# Binder mutations at the interface with a Nocardia DUF2267 protein

The target was a DUF2267 domain-containing protein from Nocardia.

Target sequence: MTEETVMSHKRDPFGPAVHSANVWLRHVADGMATDDRLFAYRATRAWLHTVRDRLELHAAAHLSAQLPELLRGIFFEGWVPDRAPKRREVNDMLADFASAAGVTDDEAVGLLWIVTDAFRDLCSPGLLDHLFSRLPAPLNRILLGTSPGPNDEETVEDRLTELSDRVQTLAEAVAVLTRGLEYRPDIESASTRSEIAAQEAHRLLLAEYADEP

Starting minibinder sequence: SDEIIKEKNKTIQKIDFAITLLEKAFKKILKLSDENKRKAVRKITQLIALLTELIQLTADDKNTEEQKKRIAEILKMLVIAYFQLLRIIKND

All structures and binding outcomes described here were computed, not measured.

## The ends of binder helices 1 and 3

Step 1 introduced L86M into helix 3 of the starting design, and predicted affinity increased greatly. Leu86 had rested against target Asp106 and Glu107, which methionine only grazed. Elsewhere, binder Lys76 formed salt bridges with target Asp117 and Asp121, so the benefit may have been indirect. This variant became the parent, the design on which further mutations were made.

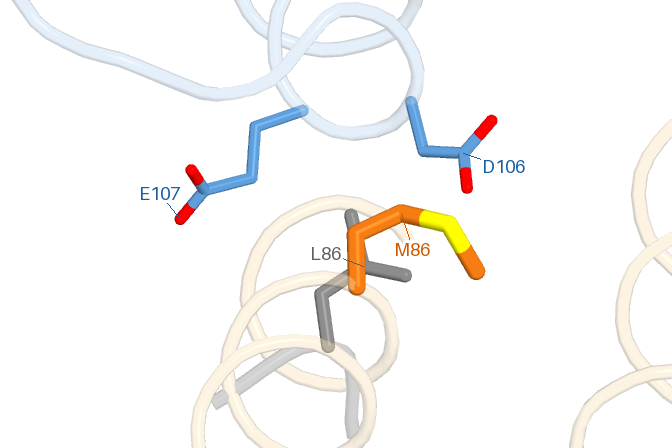
L86M beside target Asp106 and Glu107, with the old side chain in gray, the new one in orange and target residues in blue. Only one of the repeated predictions is pictured each time, with dashes for its possible hydrogen bonds; the text counts only contacts that most of the models share.

In step 2, K27P, late in helix 1, ranked higher than the parent. Lys27 had no stable partner, whereas proline lay against target His202. Binder Gln13 also gained contacts with target Ser147 and Pro148, while binder Phe26 lost target Leu177. Proline usually strains a helix, but the new contacts may have outweighed that cost. The mutation was carried forward.

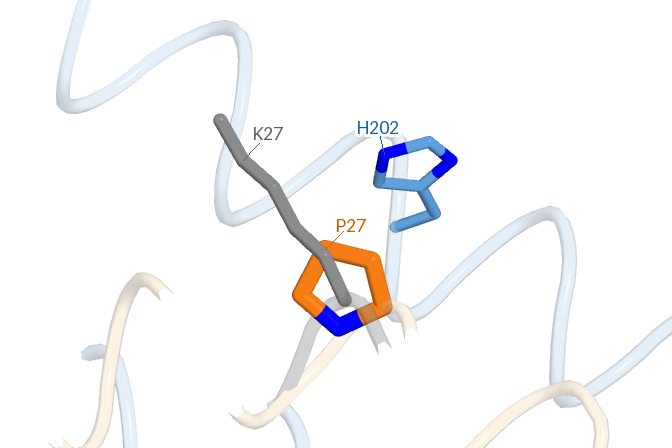
K27P shown with target His202.

Step 3, I5V near the start of helix 1, left predicted affinity essentially unchanged. Both side chains only brushed target Val156, suggesting that the extra carbon of isoleucine contributed little at this edge. The parent was retained.

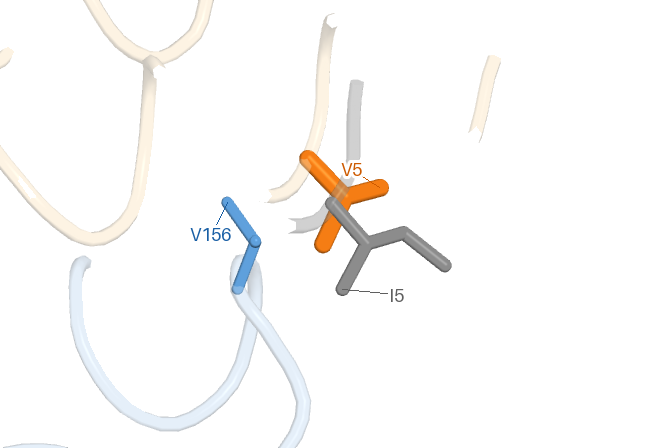
I5V shown with target Val156.

## Along the three binder helices

With L21M in helix 1, step 4 ranked about level with the parent and was not adopted. Leucine had contacted target Val109 and Trp113, and the more flexible methionine kept only Val109. Contact with the tryptophan from this position appeared dispensable.

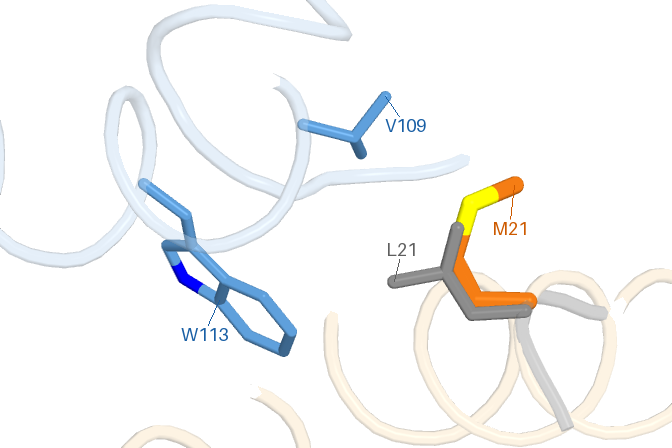
L21M next to target Val109 and Trp113.

Step 5 made I48V in helix 2, and the modelled interaction stayed about as strong. The shorter valine still met target Ala171 but no longer reached target Leu170. This small loss of nonpolar contact seemed tolerable, though it brought no advantage, and Ile48 stayed.

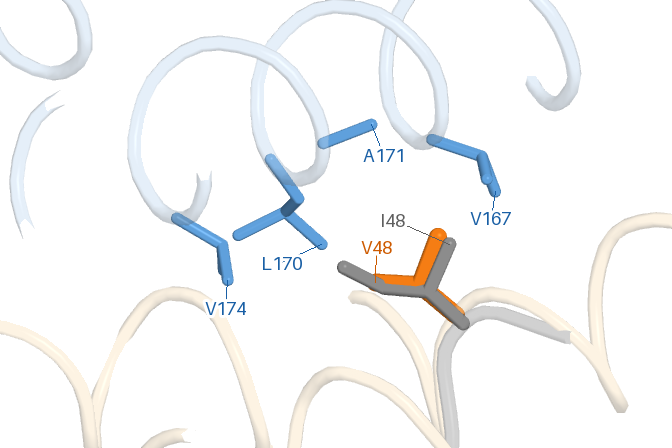
I48V among target Val167, Leu170, Ala171 and Val174.

In step 6, K76T in helix 3 sharply decreased predicted affinity. Lysine had formed salt bridges with target Asp117 and Asp121, whereas the short, neutral threonine made no lasting contact with the target. A backbone hydrogen bond between binder Glu23 and target Tyr209 also disappeared. The acidic patch probably favored a long, positively charged partner, and Lys76 was kept.

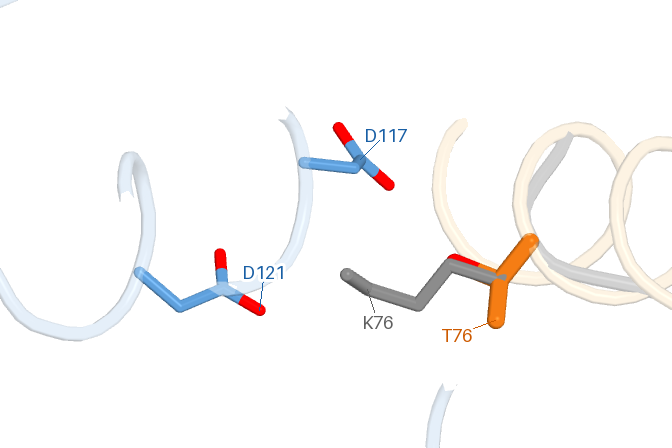
K76T with target Asp117 and Asp121.

## The face against the target's C-terminal helices

Step 7 placed L30F at the end of helix 1, with no appreciable change in rank. Leucine had touched target Leu177, Ala198 and His202, of which phenylalanine retained only Leu177. Binder Phe26 regained its own contact with that leucine, which may have offset the loss. The parent stood.

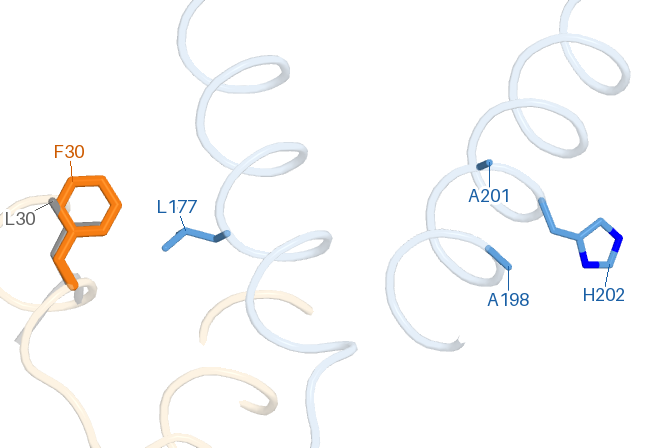
L30F among target Leu177, Ala198, Ala201 and His202.

The modelled interaction became weaker in step 8, with E23R in helix 1. Glutamate had formed a salt bridge with target Arg166, and the mutation put a positive charge beside that residue instead. The new arginine paired with target Glu208 and Glu212 and remained against target Leu170 and Tyr209, but this apparently did not compensate for turning attraction into repulsion. Glu23 was retained.

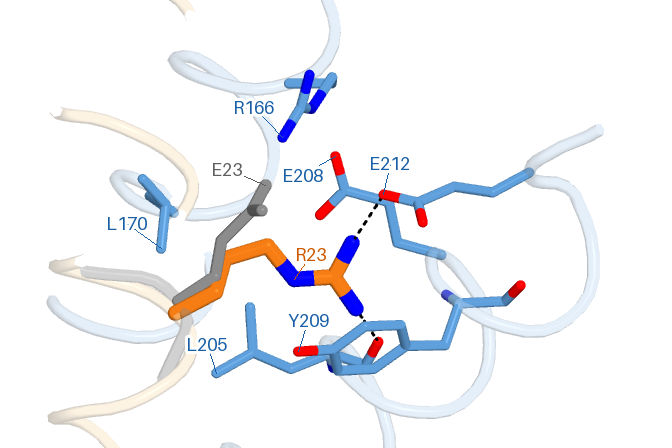
E23R with target Arg166, Leu170, Leu205, Glu208, Tyr209 and Glu212.

Step 9, I44Y in helix 2, had little effect on predicted affinity. Tyrosine leaned on target Val174 as isoleucine had, and its larger ring and hydroxyl found no additional partner. The mutation was set aside.

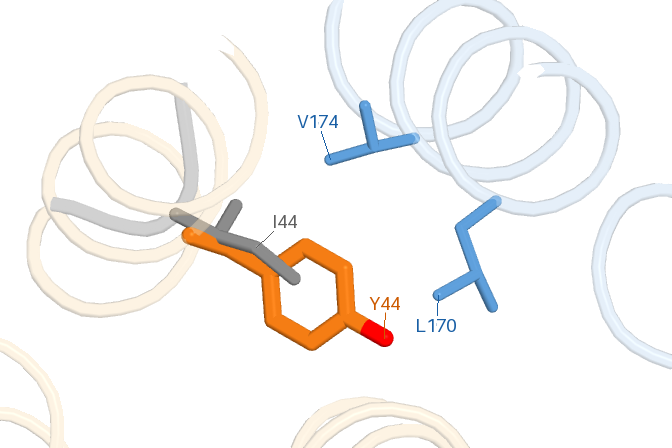
I44Y near target Leu170 and Val174.

## Nonpolar positions on binder helices 1 and 3

In step 10, F83Y in helix 3 ranked far lower than the parent and was dropped. Both rings sat against target Phe39, Leu111 and Ile114. The backbone hydrogen bond between binder Glu23 and target Tyr209 was lost, but it had also vanished without penalty in step 9, so the contacts did not explain the result. One possibility was the cost of burying a hydroxyl in a nonpolar pocket without a hydrogen-bond partner.

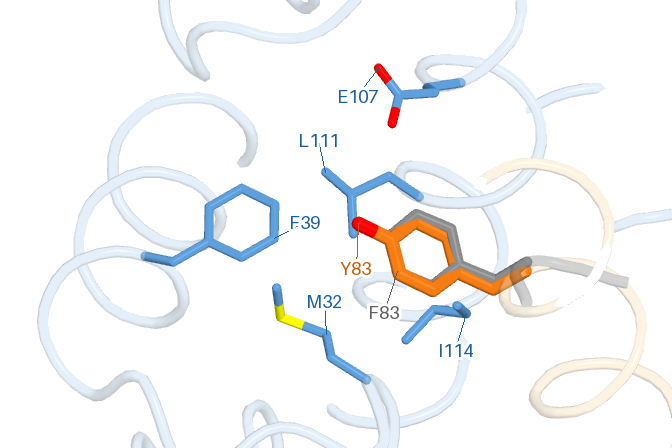
F83Y among target Met32, Phe39, Glu107, Leu111 and Ile114.

Predicted affinity held steady in step 11, which made I19V in helix 1. Isoleucine had reached target Leu163, Arg166 and Val167, while valine reached only Arg166. As at binder position 48, trimming a side chain along this target helix seemed to cost little. The parent was unchanged.

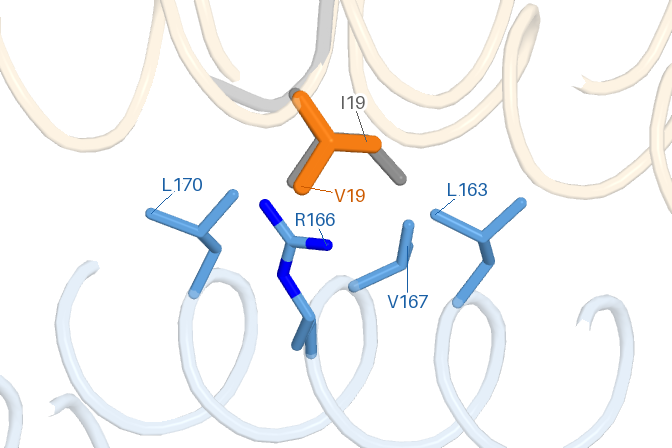
I19V alongside target Leu163, Arg166, Val167 and Leu170.

Step 12 introduced V79P into helix 3, and the modelled interaction grew stronger. Proline kept valine's contacts with target Trp113 and Ile114. Nearby, binder Tyr82 gained contact with target Val109, and binder Phe83 with target Glu107. Some contacts were lost, including the salt bridge from binder Lys76 to target Asp117, although the one to Asp121 remained. Proline may have altered how the helix sat on the target. This variant became the parent.

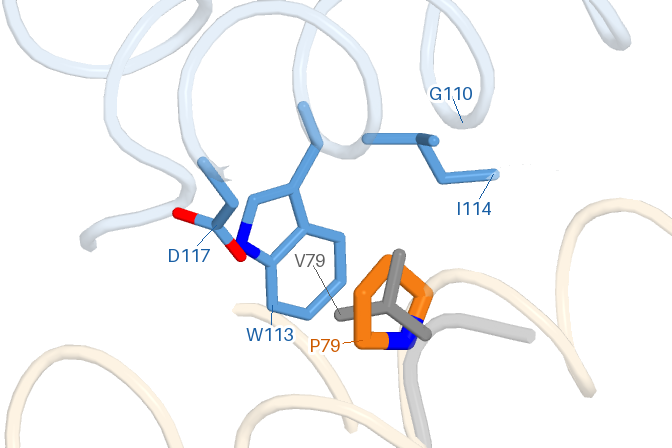
V79P with target Gly110, Trp113, Ile114 and Asp117.

Step 13, I80S in helix 3, ranked alongside the parent and was not kept. Isoleucine had lain against target Gly31 and Ala33, whereas serine hydrogen-bonded to the backbone of Gly31. A polar contact could apparently stand in for nonpolar packing where the target's backbone was accessible.

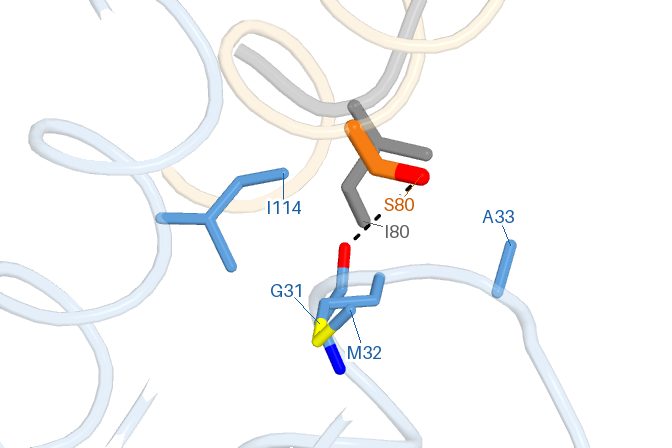
I80S near target Gly31, Met32, Ala33 and Ile114.

In step 14, F17R in helix 1 was expected to reduce affinity substantially. Phenylalanine had nestled among target Trp113, Ile142, Gly145 and Thr146, with a backbone hydrogen bond to target Ser147. Arginine stayed against Ile142 and Gly145 and hydrogen-bonded to the Ile142 backbone, but lost the other partners. Binder Gln13 also lost its hydrogen bonds to target Ser147 and its contact with target Gly149. The aromatic ring probably helped seat this target loop in a way that a flexible, charged side chain could not. Phe17 was retained.

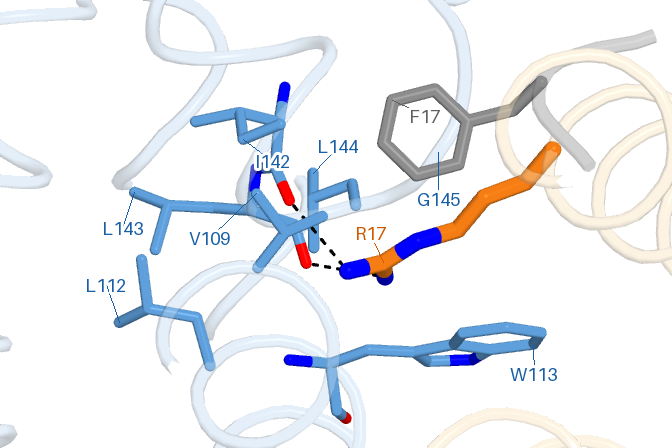
F17R among target residues including Val109, Trp113, Ile142 and Gly145.

## The target helix bearing Glu107 and Val109

Step 15 made M86N in helix 3, and predicted affinity was about the same. In this parent, methionine lay against target Asp106 and Glu107, and asparagine did likewise. That a small polar residue served equally well suggested that the gain in step 1 owed more to removing leucine than to any special property of methionine. Met86 stayed.

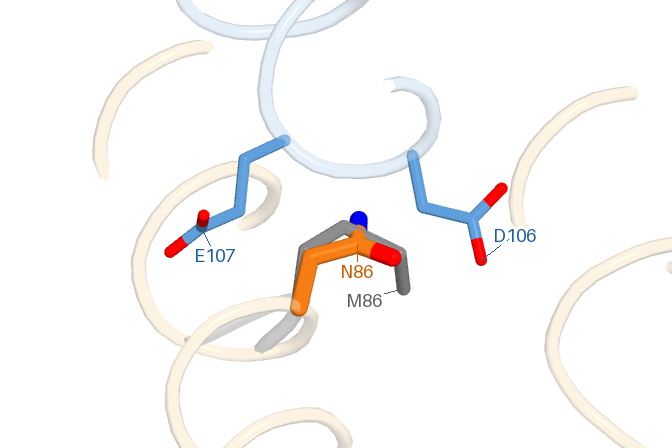
M86N beside target Asp106 and Glu107.

The modelled interaction was neither stronger nor weaker with L21V in helix 1, tested in step 16. Valine lost target Trp113 and only skimmed target Val109. Meanwhile, binder Leu78 met Trp113 and binder Lys76 regained its salt bridge to target Asp117, possibly in compensation. The mutation was not carried forward.

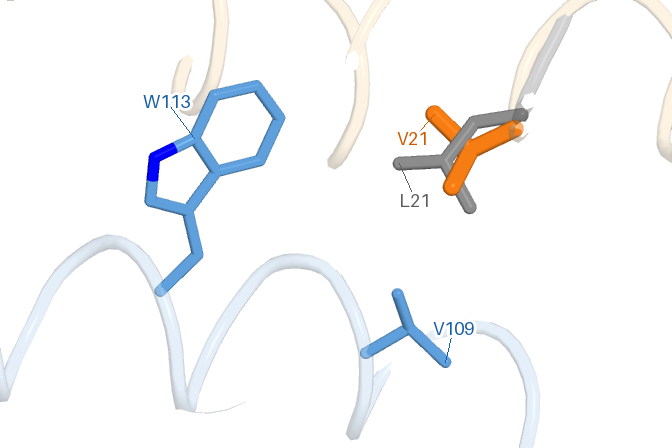
L21V next to target Val109 and Trp113.

In step 17, R87Y in helix 3 ranked about the same as the parent. Arginine had formed a salt bridge with target Glu107, with which tyrosine made only glancing contact. That charge pair seemed to matter little, perhaps because binder Lys90 also paired with Glu107 in the parent. Arg87 was retained.

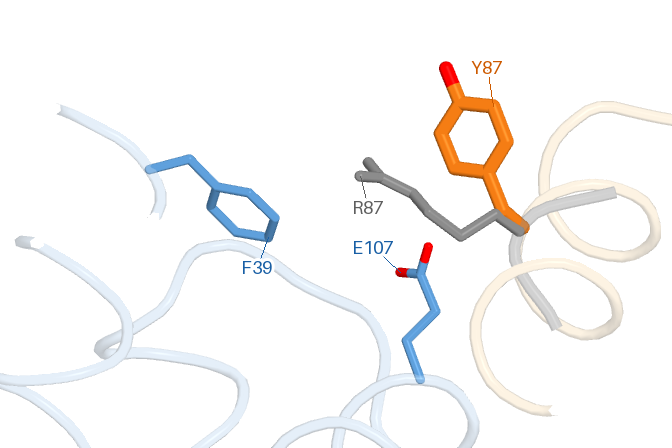
R87Y with target Phe39 and Glu107.

## The interface as a whole

The best design overall was the variant from step 12, which carried K27P, V79P and L86M. It ranked far higher than the starting design, and its interface was predicted with confidence.

Final minibinder sequence: SDEIIKEKNKTIQKIDFAITLLEKAFPKILKLSDENKRKAVRKITQLIALLTELIQLTADDKNTEEQKKRIAEILKMLPIAYFQLMRIIKND

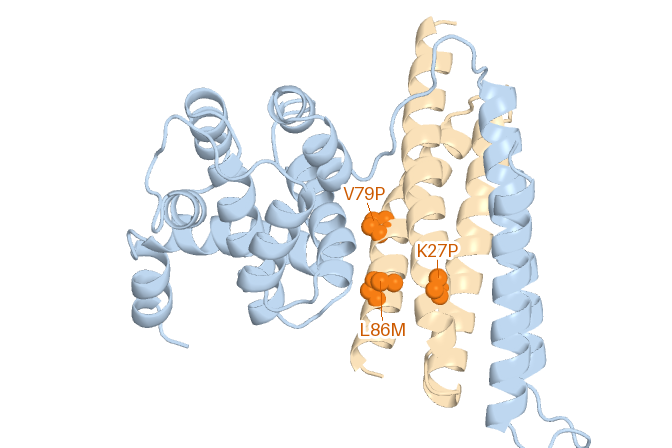
The final complex, with the target in pale blue, the binder in pale orange and the side chains that differ from the start as orange spheres.

The predictions favored nonpolar aromatic rings at binder positions 17 and 83: Phe17 between target Trp113 and the loop around target Gly145, and Phe83 against target Phe39, Leu111 and Ile114. They also favored complementary charges, with binder Lys76 facing target Asp121 and binder Glu23 facing target Arg166. Methionine or asparagine suited binder position 86, next to the acidic target residues Asp106 and Glu107. Proline was preferred at binder positions 27 and 79, though that may be specific to this scaffold, and the contact between Pro27 and target His202 did not persist in the final model.

Binder positions 19, 30, 44 and 48, along the target's C-terminal helices, each accepted another largely nonpolar side chain, and positions 5, 21, 80 and 87 also tolerated the individual mutations tried. According to the predictions, the changes to avoid were a positive charge in place of the ring at binder position 17, a hydroxyl on the ring at 83, a short neutral residue at 76, and a positive charge at 23 beside target Arg166.